# Nanobody design against a putative reverse transcriptase-like protein

The target was a putative reverse transcriptase-like protein from a viral metagenome, or possibly one domain of it.

Target sequence: MIIYVDSSLREACYVPSGQEPTITPYPEPVTVNVGEYKAVILALEWAENRQLEEVEFLTDSQLVINQVSGKWQCKKAHLLPYRDKVRDILLRVSFIPNYTWSLDWIERGRNLAGKVLE

Starting nanobody, numbered sequentially along the chain: QVQLQESGGGLVAAGGSLRLSCAASGNVNSNWAFGWYRQAPGKERELVASILSKTWISYADSVKGRFTISRDNAKNTVYLAMASLKPEDTAVYYCAAKLIRITSGGRPENDNYLYWGQGTQVTVSS

The two are predicted to dock like this:
């Protein structure tokens, strides 16, 4: 299953391939990078509860991918809790039998979740 | 191939402490994640703690604040320090290992194969 993930300053969106989008408004507007992290977290939590076996998460945020993997240092203290939350979920779900995941980049023009948010 | 050997289980009074060890052998390096599961009689196995690195750790809510997972890469050994033990922590504890890859493009992903140890019994008396 492919899950497209994006955020605006006001809403998160994730789109499982062949399914309806989920849009979650934020209580308060967020910064770009906080939004990108929050949308990934919501998609990860949704997938964990669905007994899926193979999931590919696609985001157009290179910052989220590279900070989660450790290729980039997460220097800003306000982003660390979000990076750590993504890492927490990914590590936990890695030990679900027969569950595989990837967190990968997609160009913005091909991100279906971005199209939903306009 | 990865082989896992647990040790350090035993009988301990409620409120006590115990440290489990998991010695890993085979082709193991820093890209391998380790987890501790437990299984109480008549219950399903549950993941209680997992670790990839010092900054990439996960705990179940039921053990958070009481259990600490750590690893020594030089010894290929993973530890589970258990404090403030309760009778509800009584179970067989299993070590597990899984490969988490960072692709050449810097993308994280996991493998679908789990390696298991034989288990070690922890019994917490009231």
């Amino acid at each position: 299953m492919i899950i497209y993930v994006d955020s605006s300053l006001r809403e998160a969106c994730y789109v499982p391939s062949g399914q309806e989008p989920t849009i979650t408004p934020y209580p308060e507007p967020v910064t770009v990078n906080v939004g990108e992290y929050k949308a990934v977290i919501l998609a990860l939590e949704w997938a964990e509860n669905r007994q899926l076996e193979e999931v590919e998460f696609l985001t157009d945020s290179q910052l989220v991918i590279n900070q989660v993997s450790g290729k980039w240092q997460c220097k800003k203290a306000h982003l660390l809790p979000y990076r750590d939350k993504v890492r927490d979920i990914l590590l936990r779900v890695s030990f679900i039998p027969n569950y595989t995941w990837s967190l990968d980049w997609i160009e913005r023009g091909r991100n279906l979740a971005g199209k939903v948010l306009e | 191939q990865v082989q896992l050997q647990e040790s350090g289980g035993g009988l301990v009074a409620a409120g006590g402490s115990l440290r489990l060890s998991c010695a890993a052998s085979g082709n193991v390096n820093s890209n391998w994640a380790f987890g501790w599961y437990r299984q109480a009689p008549g219950k399903e196995r549950e993941l209680v703690a997992s670790i990839l690195s010092k900054t990439w750790i996960s705990y179940a809510d039921s053990v958070k604040g009481r259990f600490t997972i750590s690893r020594d890469n030089a010894k290929n050994t993973v530890y589970l320090a258990m404090a403030s033990l309760k009778p509800e922590d009584t179970a067989v504890y299993y070590c597990a290992a899984k490969l988490i890859r960072i692709t050449s493009g810097g993308r994280p992903e996991n493998d679908n194969y789990l390696y298991w140890g034989q288990g070690t019994q922890v019994t917490v008396s009231s």

All structures and binding effects described here were predicted by a model, and none was measured in an experiment.

## 1. I102T

The first step replaced the binder's I102, a CDR3 residue that rested against S69 in a target helix. Predicted affinity was essentially unchanged, and the starting design was kept. The smaller, more polar threonine only grazed S69, which suggested that the isoleucine's contact contributed little.

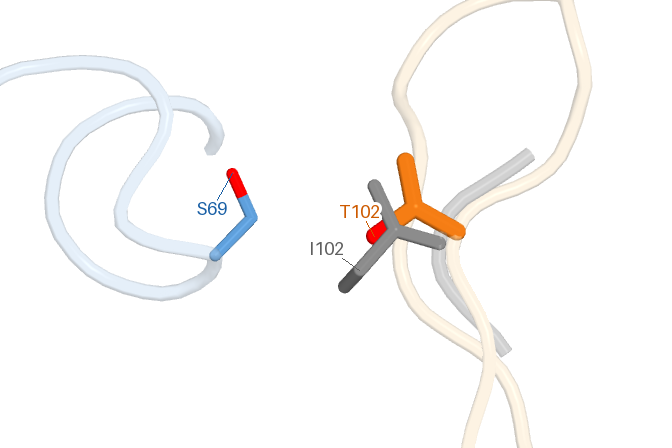
I102T beside target S69, with the old side chain in gray, the new one in orange and the target in blue. In every panel, a dashed line is a polar contact in that particular model; the description keeps to bonds found in a majority of the models.

## 2. I51V

The binder's I51, in CDR2, made only marginal contact with target L91. Shortening it to valine left the design level in the prediction, and the replacement was not kept. V51 was just as peripheral to L91. In CDR3, the binder's N110 stopped leaning on target T100, at no evident cost.

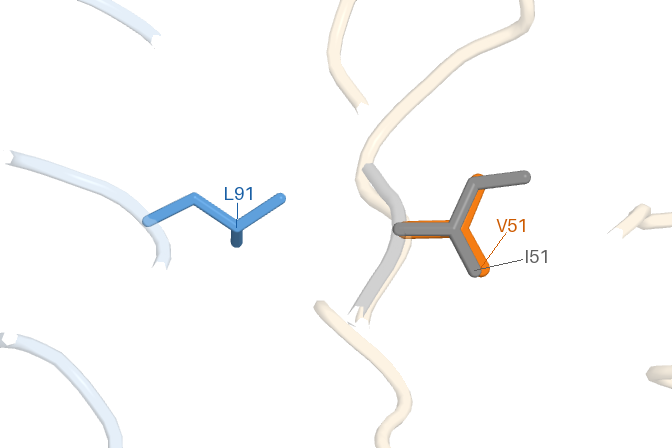
I51V near target L91.

## 3. E109S

In CDR3, the binder's E109 lay against S102 on a target strand. With serine in its place, predicted affinity was higher, and this became the best design so far.

S109 touched the same target residue, so the contacts did not explain the gain. The target strand also carries the acidic D104, and removing a negative charge from the binder may have eased some repulsion. A short side chain may also simply have been easier to accommodate.

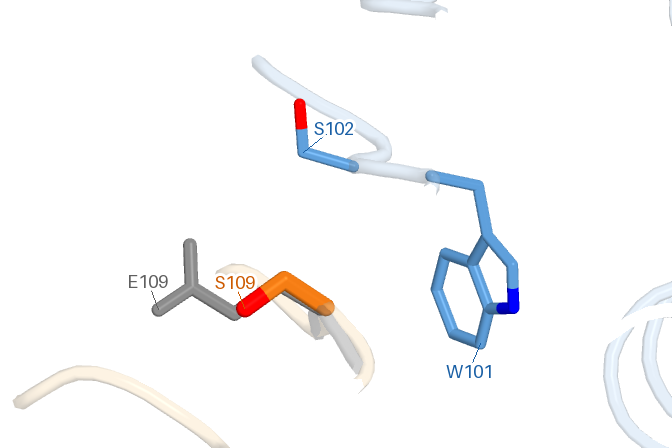
E109S with target W101 and S102.

## 4. S104W

The binder's S104, also in CDR3, just brushed K71 in a target loop. Replacing it with tryptophan was predicted to impair binding, so the design with E109S alone remained the best so far.

The indole ring found contacts with target I65 and S69, and the backbone of the binder's G105 gained a hydrogen bond to target D104. However, the binder's G106 lost its backbone hydrogen bond to S69, and its P108 came away from target S69 and W101. Making room for the large ring probably disturbed the loop's fit by more than the new contacts were worth.

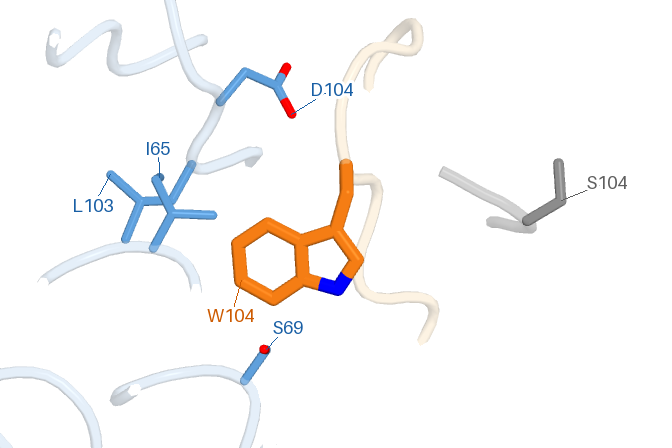
S104W with target I65, S69, L103 and D104, the old binder being overlaid on the new pose.

## 5. G106E

The binder's G106 used its backbone to hydrogen bond with target S69. When this CDR3 glycine became glutamate, the modelled interface deteriorated, and the replacement was dropped.

E106 had no consistent contact with the target, and a new contact between the binder's R107 and target S102 did not compensate. Glycine allows backbone angles that other residues adopt poorly, so the loop may have needed that freedom here. The added negative charge could also have been unfavorable.

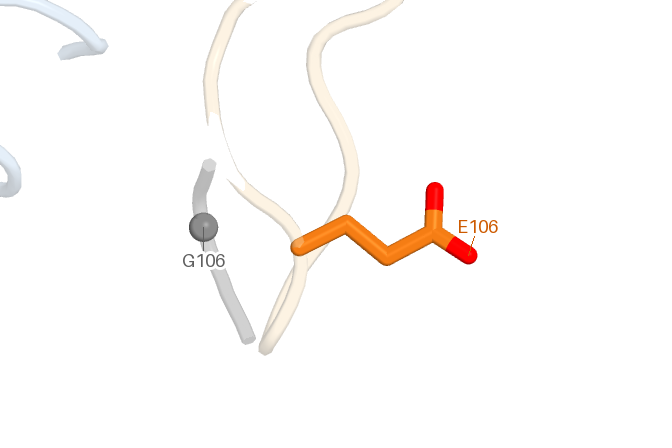
G106E, with the old binder overlaid on the new pose and no target residue near enough to draw.

## 6. W56E

In CDR2, the binder's W56 lay across target V68, R87, L90 and L91 and hydrogen bonded to the backbone of R87. The glutamate variant was inferior by the score and was not carried forward.

E56 of the binder formed a salt bridge with R87 and touched target D88, but it sat close to the like charge of target D84 and gave up the contacts with V68, L90 and L91. The pose shifted, bringing the binder's N31 against S69 and its L52 against R87 and L91. The binder's T55 lost its hydrogen bonds to R87, and its L47 lost contact with target R92. A salt bridge was apparently a poor exchange for a broad ring covering hydrophobic surface.

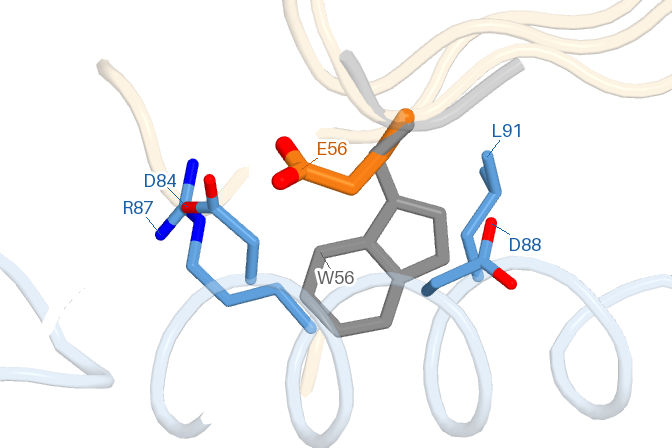
W56E with target D84, R87, D88 and L91, the old binder being overlaid on the new pose.

## 7. I57T

The binder's I57, in CDR2, lay at the fringe of target D88 and L91. Threonine made no appreciable difference to predicted binding and was not adopted. It stayed at the same fringe, where there was probably too little contact for the added polarity to matter.

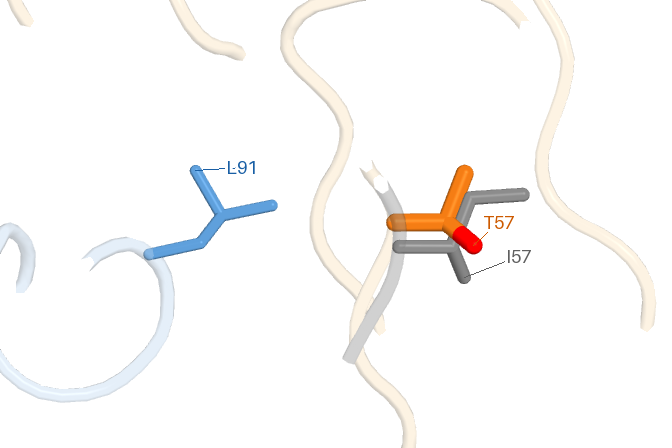
I57T near target L91.

## 8. S50Y

The binder's S50, a small CDR2 residue, sat against the helical target residues L91 and F95. With tyrosine there, predicted affinity was far lower, and the best design so far still carried only E109S.

Y50 touched L91, F95 and also target R92, but the pose moved. The binder's L47 lost contact with F95, and its S58 no longer rested on D88 and L91. New contacts, from the binder's K98 to the backbone of target Y99 and from its I102 to target L90, did not offset this. The likely cause was crowding: the ring was too large for the space that serine occupied and pushed its neighbors off the helix.

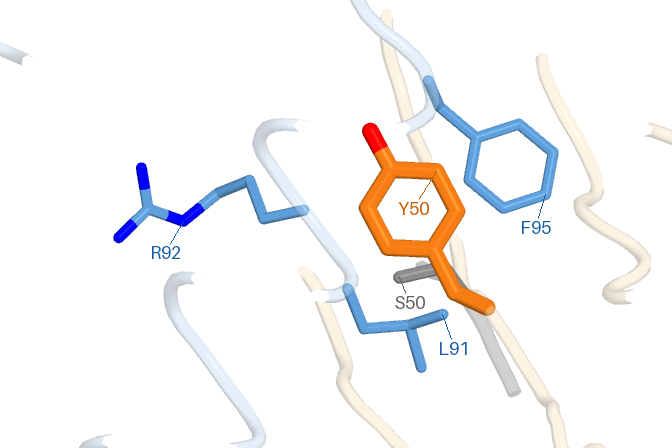
S50Y with target L91, R92 and F95.

## 9. P108I

The binder's P108, in CDR3, touched target S69, W101 and L103, and its backbone hydrogen bonded to that of L103. Isoleucine at this position came out ahead in the prediction, making P108I+E109S the best design so far.

I108 kept the backbone bond and the contacts with S69 and W101, and its side chain now met target V68 instead of L103. The branched hydrophobic group probably filled the space between the target's helix and strand better, and removing the proline ring may have let the loop settle. The binder's S104 gained a backbone hydrogen bond to target K71, and its R107 gained a hydrogen bond to target S102. The bond from G106 to S69 disappeared, so its loss alone was unlikely to explain steps 4 and 5.

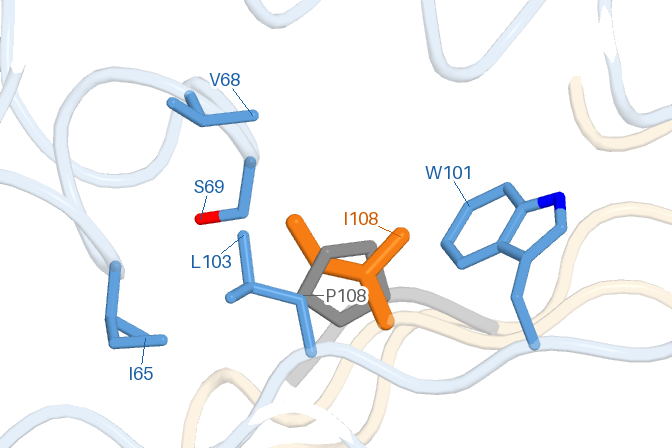
P108I with target I65, V68, S69, W101 and L103.

## 10. Y59A

The binder's Y59, in CDR2, had only a glancing contact with target D88. Trimming it to alanine neither improved nor impaired predicted binding, and tyrosine was retained. A59 was similarly marginal to D88, suggesting that the ring did little at the interface.

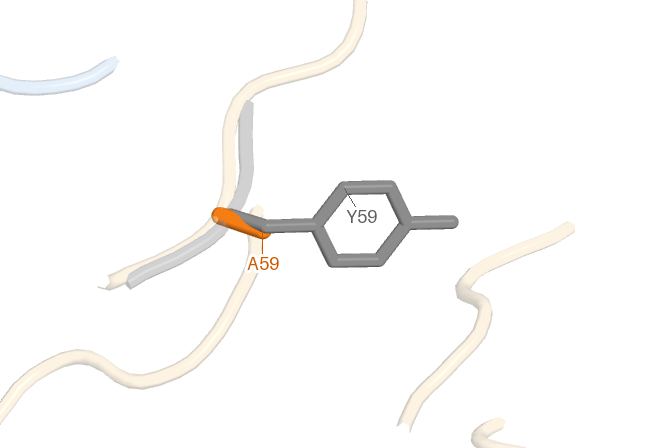
Y59A, with no target residue near enough to draw.

## 11. G35A

In CDR1, the binder's G35 scarcely reached target F95. The alanine variant was about equal by the score and was set aside. Its methyl group did settle against F95, but the binder's A33, Y37, L47, S50 and A96 already surrounded that ring, so the addition may have buried little more of it.

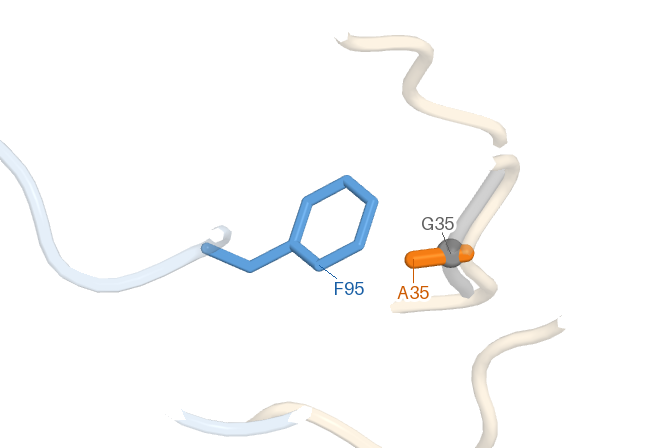
G35A beside target F95.

## 12. Y59F

This step returned to the binder's Y59, on the outskirts of target D88, and removed only its hydroxyl group. The modelled interface was about as good as before, and the best design so far stood. F59 remained a distant neighbor of D88. Together with the alanine result, this suggested that neither the hydroxyl nor the ring mattered much to predicted binding.

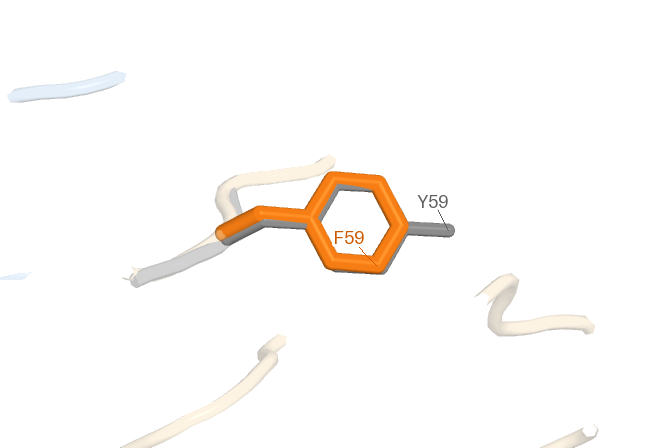
Y59F, with no target residue near enough to draw.

## 13. W56Q

The binder's W56, which covered target V68, R87, L90 and L91 and bonded to the R87 backbone, was next replaced by glutamine. This design came out far behind in the prediction, and tryptophan stayed.

Q56 preserved the backbone hydrogen bond and the contact with R87, but reached none of the hydrophobic residues. As with glutamate, the binder's T55 lost its bonds to R87 and its L47 left target R92. Since both a charged and a neutral polar side chain fared worse, the likely common cause was the loss of the indole's hydrophobic cover, which may also have held CDR2 in place. Glutamate's salt bridge perhaps softened its loss, although the two were tested in different backgrounds.

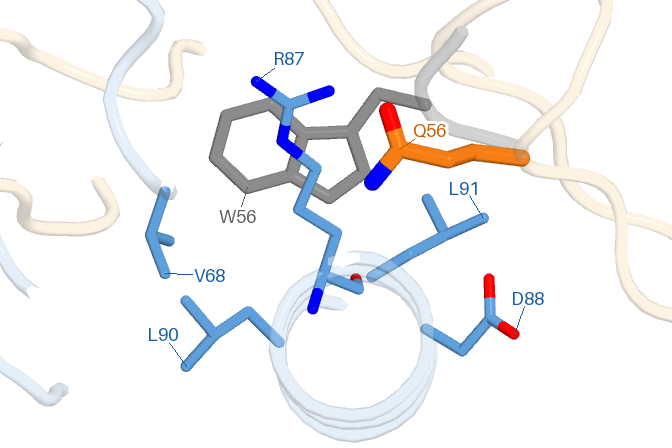
W56Q with target V68, R87, D88, L90 and L91.

## 14. I51F

Here the binder's I51, which only skimmed target L91, was enlarged to phenylalanine. Predicted affinity stayed about the same, and the replacement was not taken up. The ring came no further into contact with L91, while the binder's S58 lost its own contact with that residue. With valine also neutral, side-chain size at position 51 seemed to have little bearing on the interface.

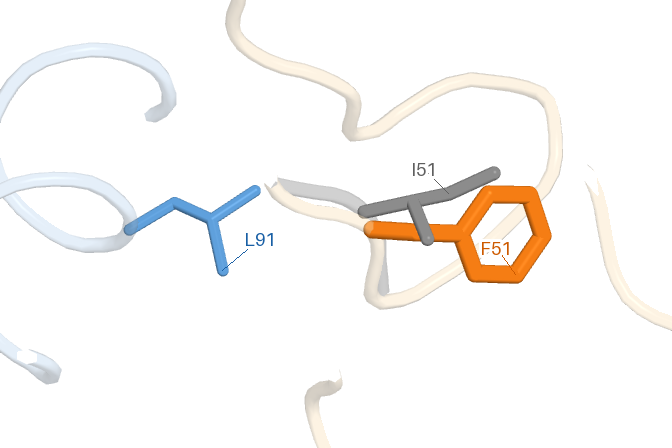
I51F near target L91.

## 15. T55Q

The binder's T55, in CDR2, hydrogen bonded to target R87 through both its backbone and its side chain. Glutamine left the design roughly tied with the best so far, and threonine was kept. Q55 retained only the backbone bond, and the binder's S104 lost its bond to target K71. Neither lost bond appeared to be essential.

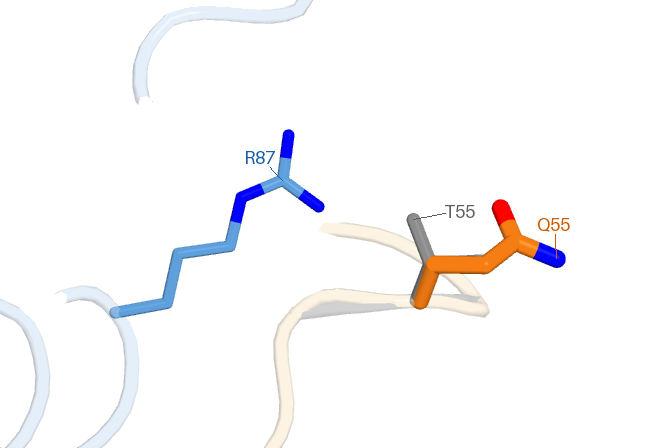
T55Q beside target R87.

## The best design and what the target favors

The best design overall carried P108I+E109S. Its predicted affinity was far higher than that of the starting nanobody, and its interface was modelled with confidence.

Final sequence: QVQLQESGGGLVAAGGSLRLSCAASGNVNSNWAFGWYRQAPGKERELVASILSKTWISYADSVKGRFTISRDNAKNTVYLAMASLKPEDTAVYYCAAKLIRITSGGRISNDNYLYWGQGTQVTVSS

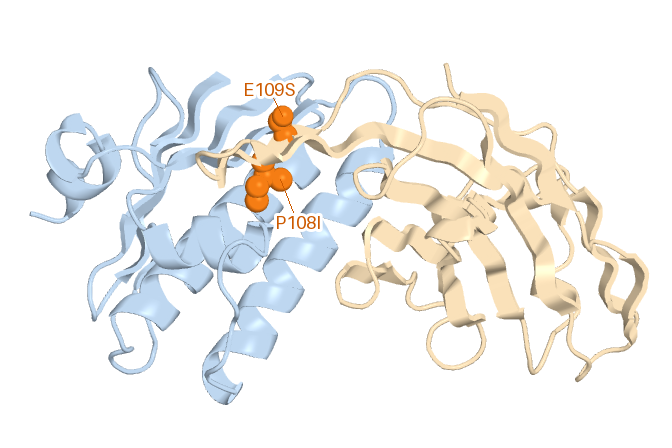
The final complex, with the target in pale blue, the binder in pale orange and the side chains that differ from the start as orange spheres.

On the helical side of the site, the predictions favored a close, largely hydrophobic fit. Target F95 was enclosed by the binder's A33, Y37, L47, S50, A96 and L114. Position 50 was best left small, and position 56 was best served by tryptophan spanning target V68, R87, L90 and L91. The binder's T55 and S58 added hydrogen bonds to target R87 and D88.

Along the target strand, the binder's I108 and N110 made backbone hydrogen bonds with L103 and W101, and its R107 formed salt bridges with target E56 and D104. Here the predictions favored a branched hydrophobic residue at binder position 108, a small uncharged one at 109, and keeping G106 and S104.

The predictions weighed against polar replacements for W56, large rings at binder positions 50 and 104, and glutamate at 106 or 109, even when the side chain brought new contacts. The replacements tried at binder positions 35, 51, 55, 57, 59 and 102 were tolerated but offered no predicted gain.